The binder covered a largely β-strand surface of microsporidian 40S ribosomal protein S10, where aliphatic and aromatic side chains lie beside charged ones.

Target sequence: MLIPTPNKYKIKRRLLEKKALLLEDTVLGNHRDLEIPNLQLKVFMKTMISHGYVQKVHIWRHSYFLLTSLGESRLREELVFTDEGMANQEASAAVA

Starting 64-residue minibinder: QSRREALELIARTPALMEVGAEYYAAKVAERRPGEAERFREEFLRALQNGDVKRADEIYKKYLQ

This is the structural model for those sequences.
């Protein structure tokens, strides 16, 4: 599934800001705060888990995503670099 | 499936306290307009004190 680059950026920024995300166990509708389709968020978080940047805990019909130390370091580097072109970095990153 | 286990995770994870309180307060706002801030404060305080039993009681009061 292709996820719009602006939506990827919103998710990465929120993860770095809050260090966690909470998602209801649904693929319908949008995330309340991010206004991103829940399906896109779930798909993106799978890639973050695969890279070791996020740890997922699924309890009680919700997924709790926790930013790892590796993920925090990686996102800080990536977002500082983004001022010059997240689009330039996106294709070479191991996301999707 | 255990609400108690989820609350225990939240209570031991500072990042999840704020995110969780905001998330469930938004649900309270949908059901009980005007009560979300009170819920958020009570719920967050219980989590910060590690009082999972109290947090569970607050959840039941507003969301069940």

All structures and outcomes were computational predictions, untested by experiment. Each design was compared with the reference, the best design up to that point. Residues belong to the binder unless marked as the target's.

## Design 1

Leu9Ile+Ala15Trp+Val19Phe replaced residues touching target Val57/Ile59/Tyr64, Lys19 and Lys18/Ala20/Leu21, respectively. With these substitutions, the binder was predicted to hold the target far less firmly. No reliable binding mode emerged; the new aromatic rings may have crowded the interface.

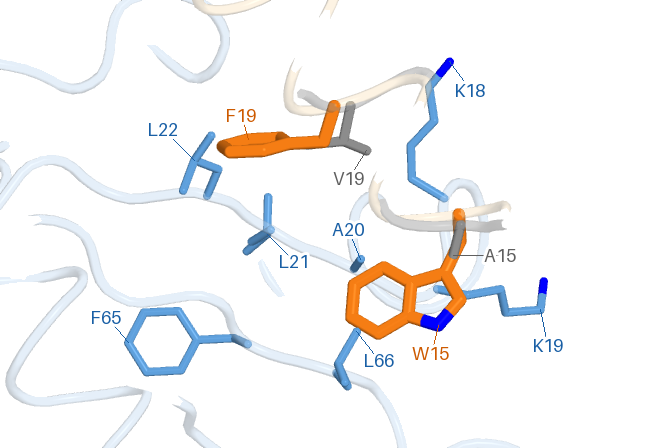
Val19Phe and Ala15Trp overlaid on the reference pose near target Lys19 and Ala20, with old side chains gray, new ones orange and target residues blue. In every panel, a dashed line is a polar contact in that particular model; the text follows the consensus of the predictions, so the two can differ.

## Design 2

Leu9Ile+Lys60Arg+Lys61Arg changed the leucine against target Val57, Ile59 and Tyr64, and two helix 4 lysines without stable target contacts. The prediction was a worse binder. Its placement was uncertain, leaving the cause unresolved.

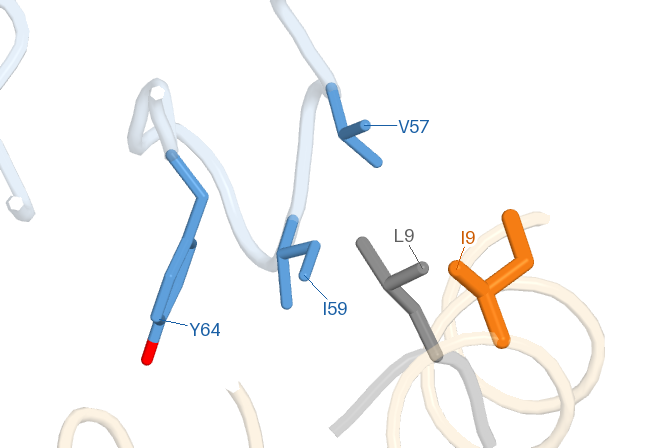
Leu9Ile beside target Val57, Ile59 and Tyr64.

## Design 3

Tyr23His altered a helix 2 residue that lay against target Leu22 and hydrogen-bonded to target Glu24 and His62. The substitution was modelled as roughly binding-neutral. Histidine kept the packing and the bond to target His62, suggesting that the other bond was dispensable.

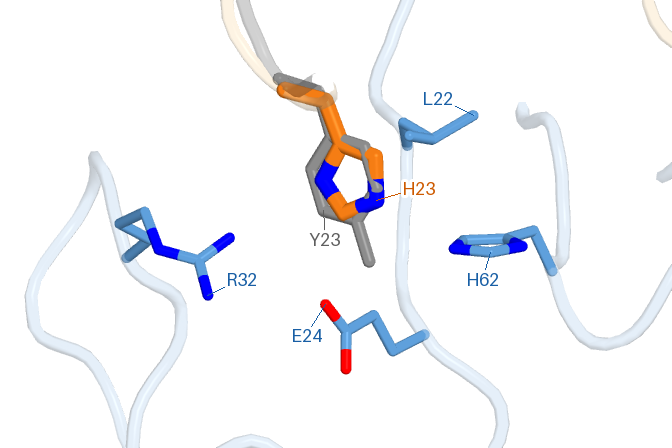
Tyr23His among target Leu22, Glu24 and His62.

## Design 4

Ala15Gln+Tyr24Phe+Arg31Lys modified helix 2. Ala15 had touched target Lys19, Tyr24 had met target Leu22 and Trp60 and hydrogen-bonded to target Tyr64, and Arg31 had no stable target partner. Binding was expected to be neither appreciably stronger nor weaker. Gln15 additionally reached target Ala20 and Leu66, while Phe24 retained only target Trp60, so gains may have offset losses.

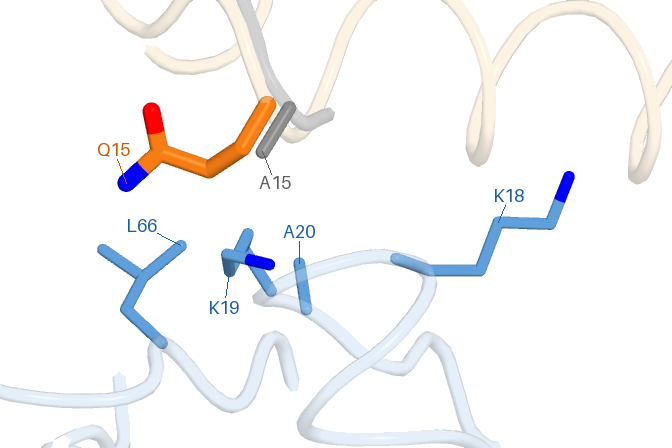
Ala15Gln near target Lys19, Ala20 and Leu66.

## Design 5

Leu9Tyr+Val19Trp+Glu22Asp enlarged the residues facing target Val57/Ile59/Tyr64 and Lys18/Ala20/Leu21, and shortened one salt-bridged to target Lys18. The modelled binder held the target far less firmly. It could not be placed reliably, possibly because the rings were too bulky.

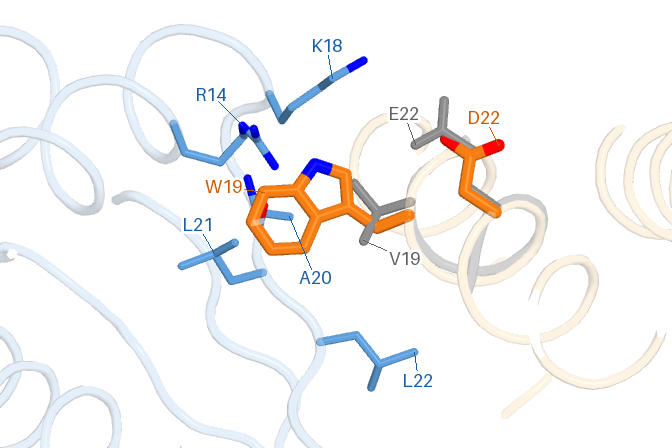
Val19Trp and Glu22Asp overlaid on the reference pose near target Lys18, Ala20 and Leu21.

## Design 6

Leu9Ile+Tyr24Asn+Ile58Leu changed the residues contacting target Val57/Ile59/Tyr64 and Leu22/Trp60/Tyr64, plus a helix 4 residue outside the interface. The combination was a predicted gain for binding and became the reference.

Ile9 retained only target Val57, and Asn24 merely grazed target Trp60 and Tyr64. The binder shifted, giving up some contacts but bringing Leu7 onto target Ile59 and Trp60, and Ile10 onto target Val57. This nonpolar repacking may explain the gain, which could not be assigned to one substitution.

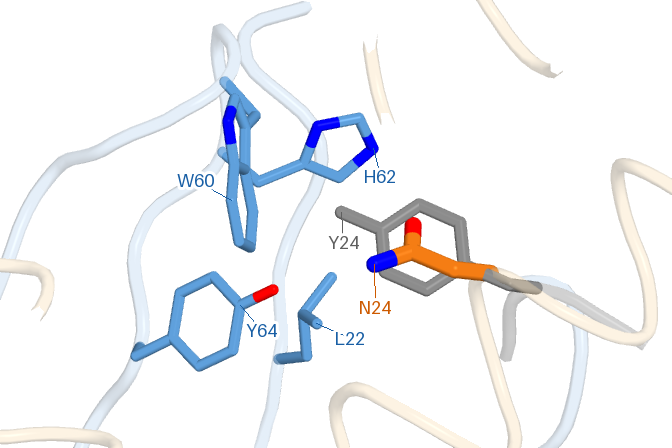
Tyr24Asn beside target Leu22, Trp60 and Tyr64.

## Design 7

Ala15Glu+Val19Met+Tyr23His replaced residues contacting target Lys19, Ala20 and Leu22/Glu24/His62, respectively. There was reason to expect stronger binding, and all three were carried forward.

Glu15 stayed against target Lys19, His23 kept the hydrogen bond to target His62, and Met19 spanned target Ala20, Leu21, Leu22 and Tyr64. Ile10 and Leu47 also reached target Trp60. Flexible methionine plausibly fitted where rigid rings had not, although its effect was not isolated.

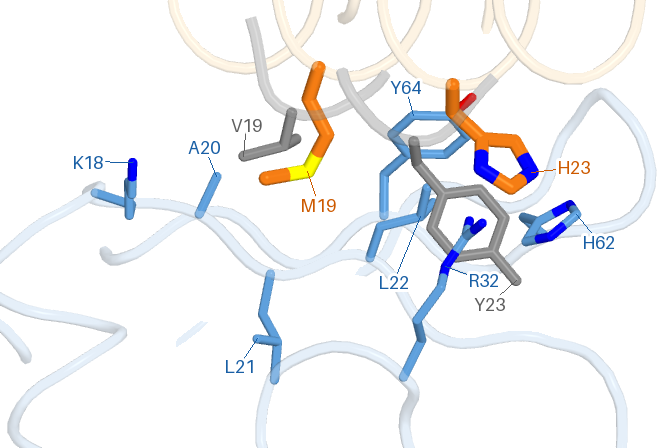
Tyr23His and Val19Met near target Ala20, Leu22, His62 and Tyr64.

## Design 8

Leu47Ser replaced a helix 3 leucine resting on target Trp60. The computed result was a much worse binder. Serine made no lasting target contact; a small polar residue may have both uncovered the indole ring and weakened the binder's own core.

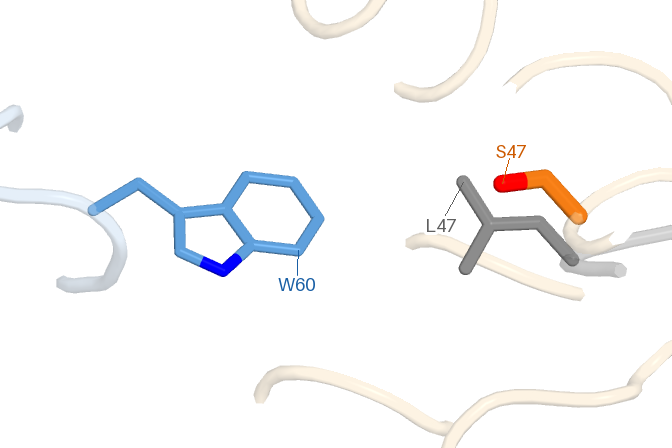
Leu47Ser beside target Trp60.

## Design 9

Arg3Met+Leu16Tyr+Asp56Glu altered residues lying against target Ile59 and Tyr64/Leu66, and one hydrogen-bonded to target Trp60. With these changes, the binder's predicted hold was far weaker. No dependable arrangement was found, so crowding by Tyr16 remained only a possible cause.

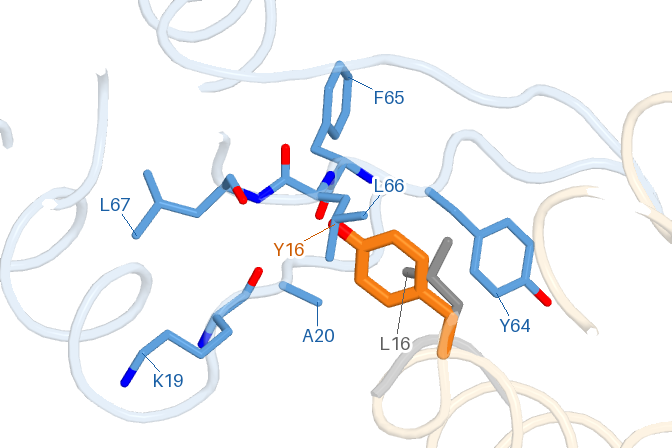
Leu16Tyr overlaid on the reference pose near target Tyr64 and Leu66.

## Design 10

Gly20Met added a side chain where helix 2 had only brushed target Tyr64. It was a computed gain for binding and entered the reference. Met20 nestled against target Trp60 and Tyr64, probably filling space beside these aromatic rings. Target Trp60 also gained contact with binder Arg3, while losing its packing with binder Ile10 and Leu47 and its hydrogen bond to binder Asp56.

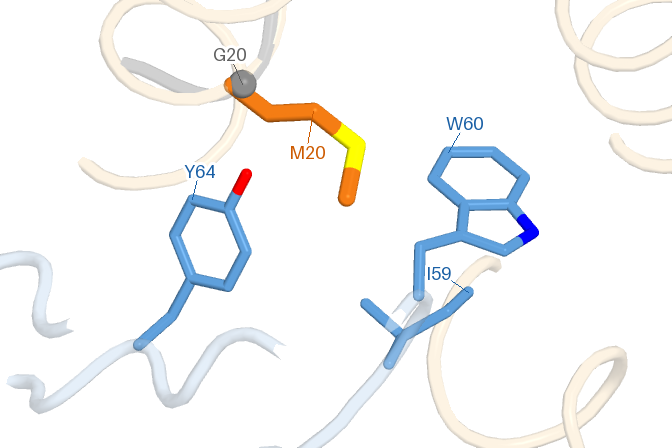
Gly20Met beside target Ile59, Trp60 and Tyr64.

## Design 11

Gln1Asn+Leu16Phe+Asp56Glu changed the leucine against target Tyr64 and Leu66, and two residues that skimmed target Val57/His58 and Trp60. Binding was expected to be much weaker. Asn1 had no stable contact and Glu56 remained marginal, whereas Phe16 additionally reached target Ala20, Val57 and Phe65. These broader contacts did not explain the loss.

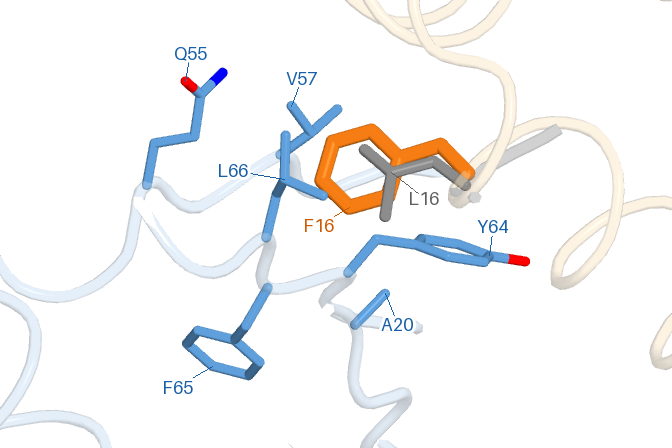
Leu16Phe among target Ala20, Val57, Tyr64 and Leu66.

## Design 12

Met20Tyr replaced the methionine against target Trp60 and Tyr64. With tyrosine, the binder was predicted to hold the target far less firmly. Its position became uncertain, suggesting that a rigid ring could not fit the space that suited a flexible chain.

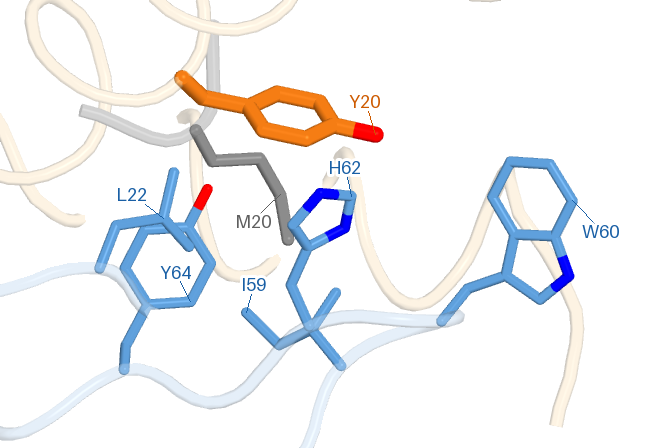
Met20Tyr near target Trp60 and Tyr64.

## Design 13

His23Ser removed the ring that touched target Leu22 and hydrogen-bonded to target His62. The prediction was a far poorer binder. Serine scarcely reached either residue, probably being too short, and contacts elsewhere rearranged.

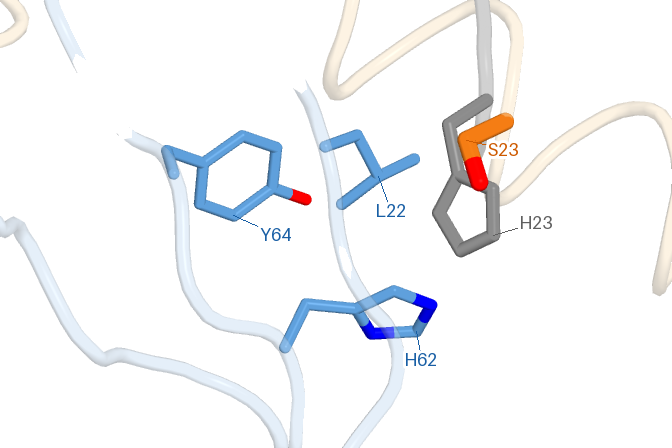
His23Ser near target Leu22 and His62.

## Design 14

Ile9Met+His23Asn+Asp56Ser changed residues contacting target Val57, Leu22/His62 and, faintly, Trp60. The combination was modelled as approximately binding-neutral and was not retained. Met9 added target Gln55, while Asn23 kept only target Leu22. Either the hydrogen bond to target His62 was not essential, or the accompanying substitutions compensated.

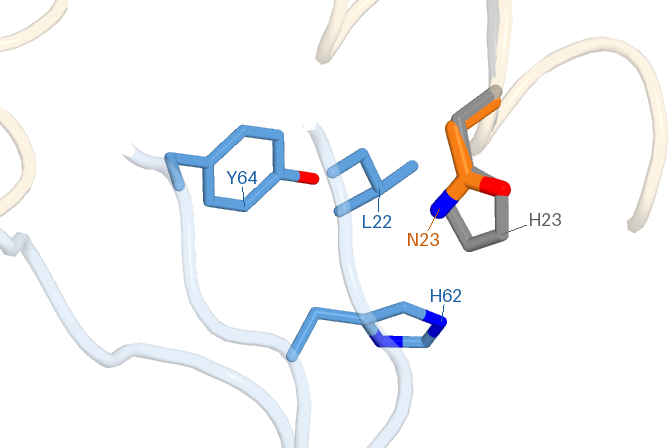
His23Asn beside target Leu22 and His62.

## Design 15

Ala6Gly+Glu15Val+Leu16Lys replaced residues touching target Ile59, Lys19 and Tyr64/Leu66, respectively. There was reason to expect far weaker binding. No trustworthy complex emerged; lysine may have brought charge onto a nonpolar patch, and glycine may have loosened helix 1.

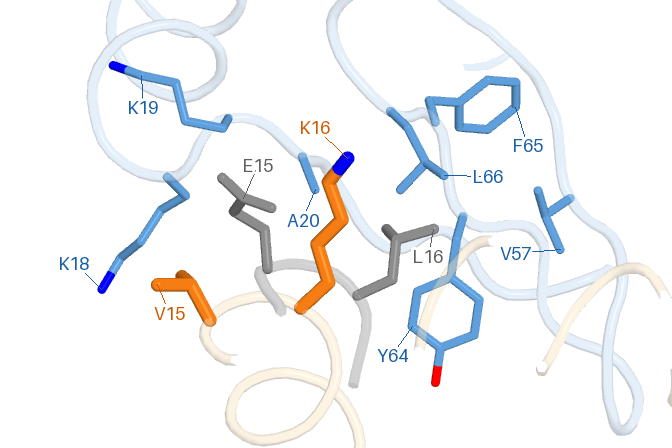
Leu16Lys and Glu15Val near target Lys19, Tyr64 and Leu66.

## Design 16

His23Thr exchanged the histidine against target Leu22 and His62 for a β-branched residue. It was a large predicted loss for binding. Threonine touched both but lacked the hydrogen bond, and Glu15 left target Lys19. Since the asparagine design had tolerated similar losses, threonine's shape or shorter reach may also have mattered.

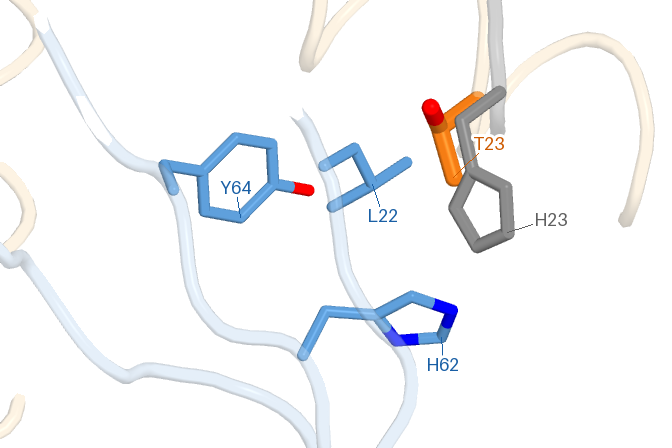
His23Thr beside target Leu22 and His62.

## Final design and interface preferences

Design 10 was the best overall, with far better predicted binding than the start. It carried Leu9Ile+Ala15Glu+Val19Met+Gly20Met+Tyr23His+Tyr24Asn+Ile58Leu.

Final sequence: QSRREALEIIARTPELMEMMAEHNAAKVAERRPGEAERFREEFLRALQNGDVKRADELYKKYLQ

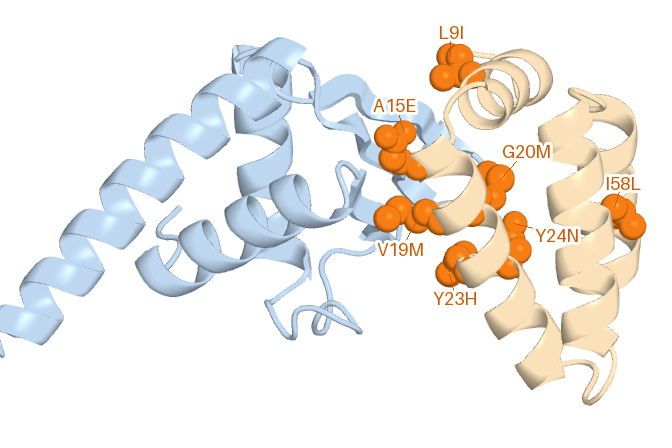
The final complex, with the target pale blue, the binder pale orange and side chains differing from the start as orange spheres.

The predictions favored broad nonpolar coverage of the target's strands and its loop residue Trp60. In helix 1, Ala6, Leu7, Ile9 and Ile10 together covered target Val57, Ile59, Trp60 and Tyr64, while binder Arg3, Phe43 and Tyr59 also met that tryptophan. In helix 2, the favored residues were leucine at 16 against target Tyr64 and Leu66, flexible methionines at 19 and 20 around target Tyr64, and histidine at 23 against target Leu22 and His62, where tyrosine had performed similarly. Leucine was preferred at 47, perhaps partly to support the fold.

Single substitutions argued against tyrosine at 20, serine or threonine at 23, and serine at 47. Aromatic residues at 16 or 19 and lysine at 16 were also disfavored, though only in combinations. Overall, the predictions favored filling gaps with adaptable nonpolar side chains over adding rigid bulk.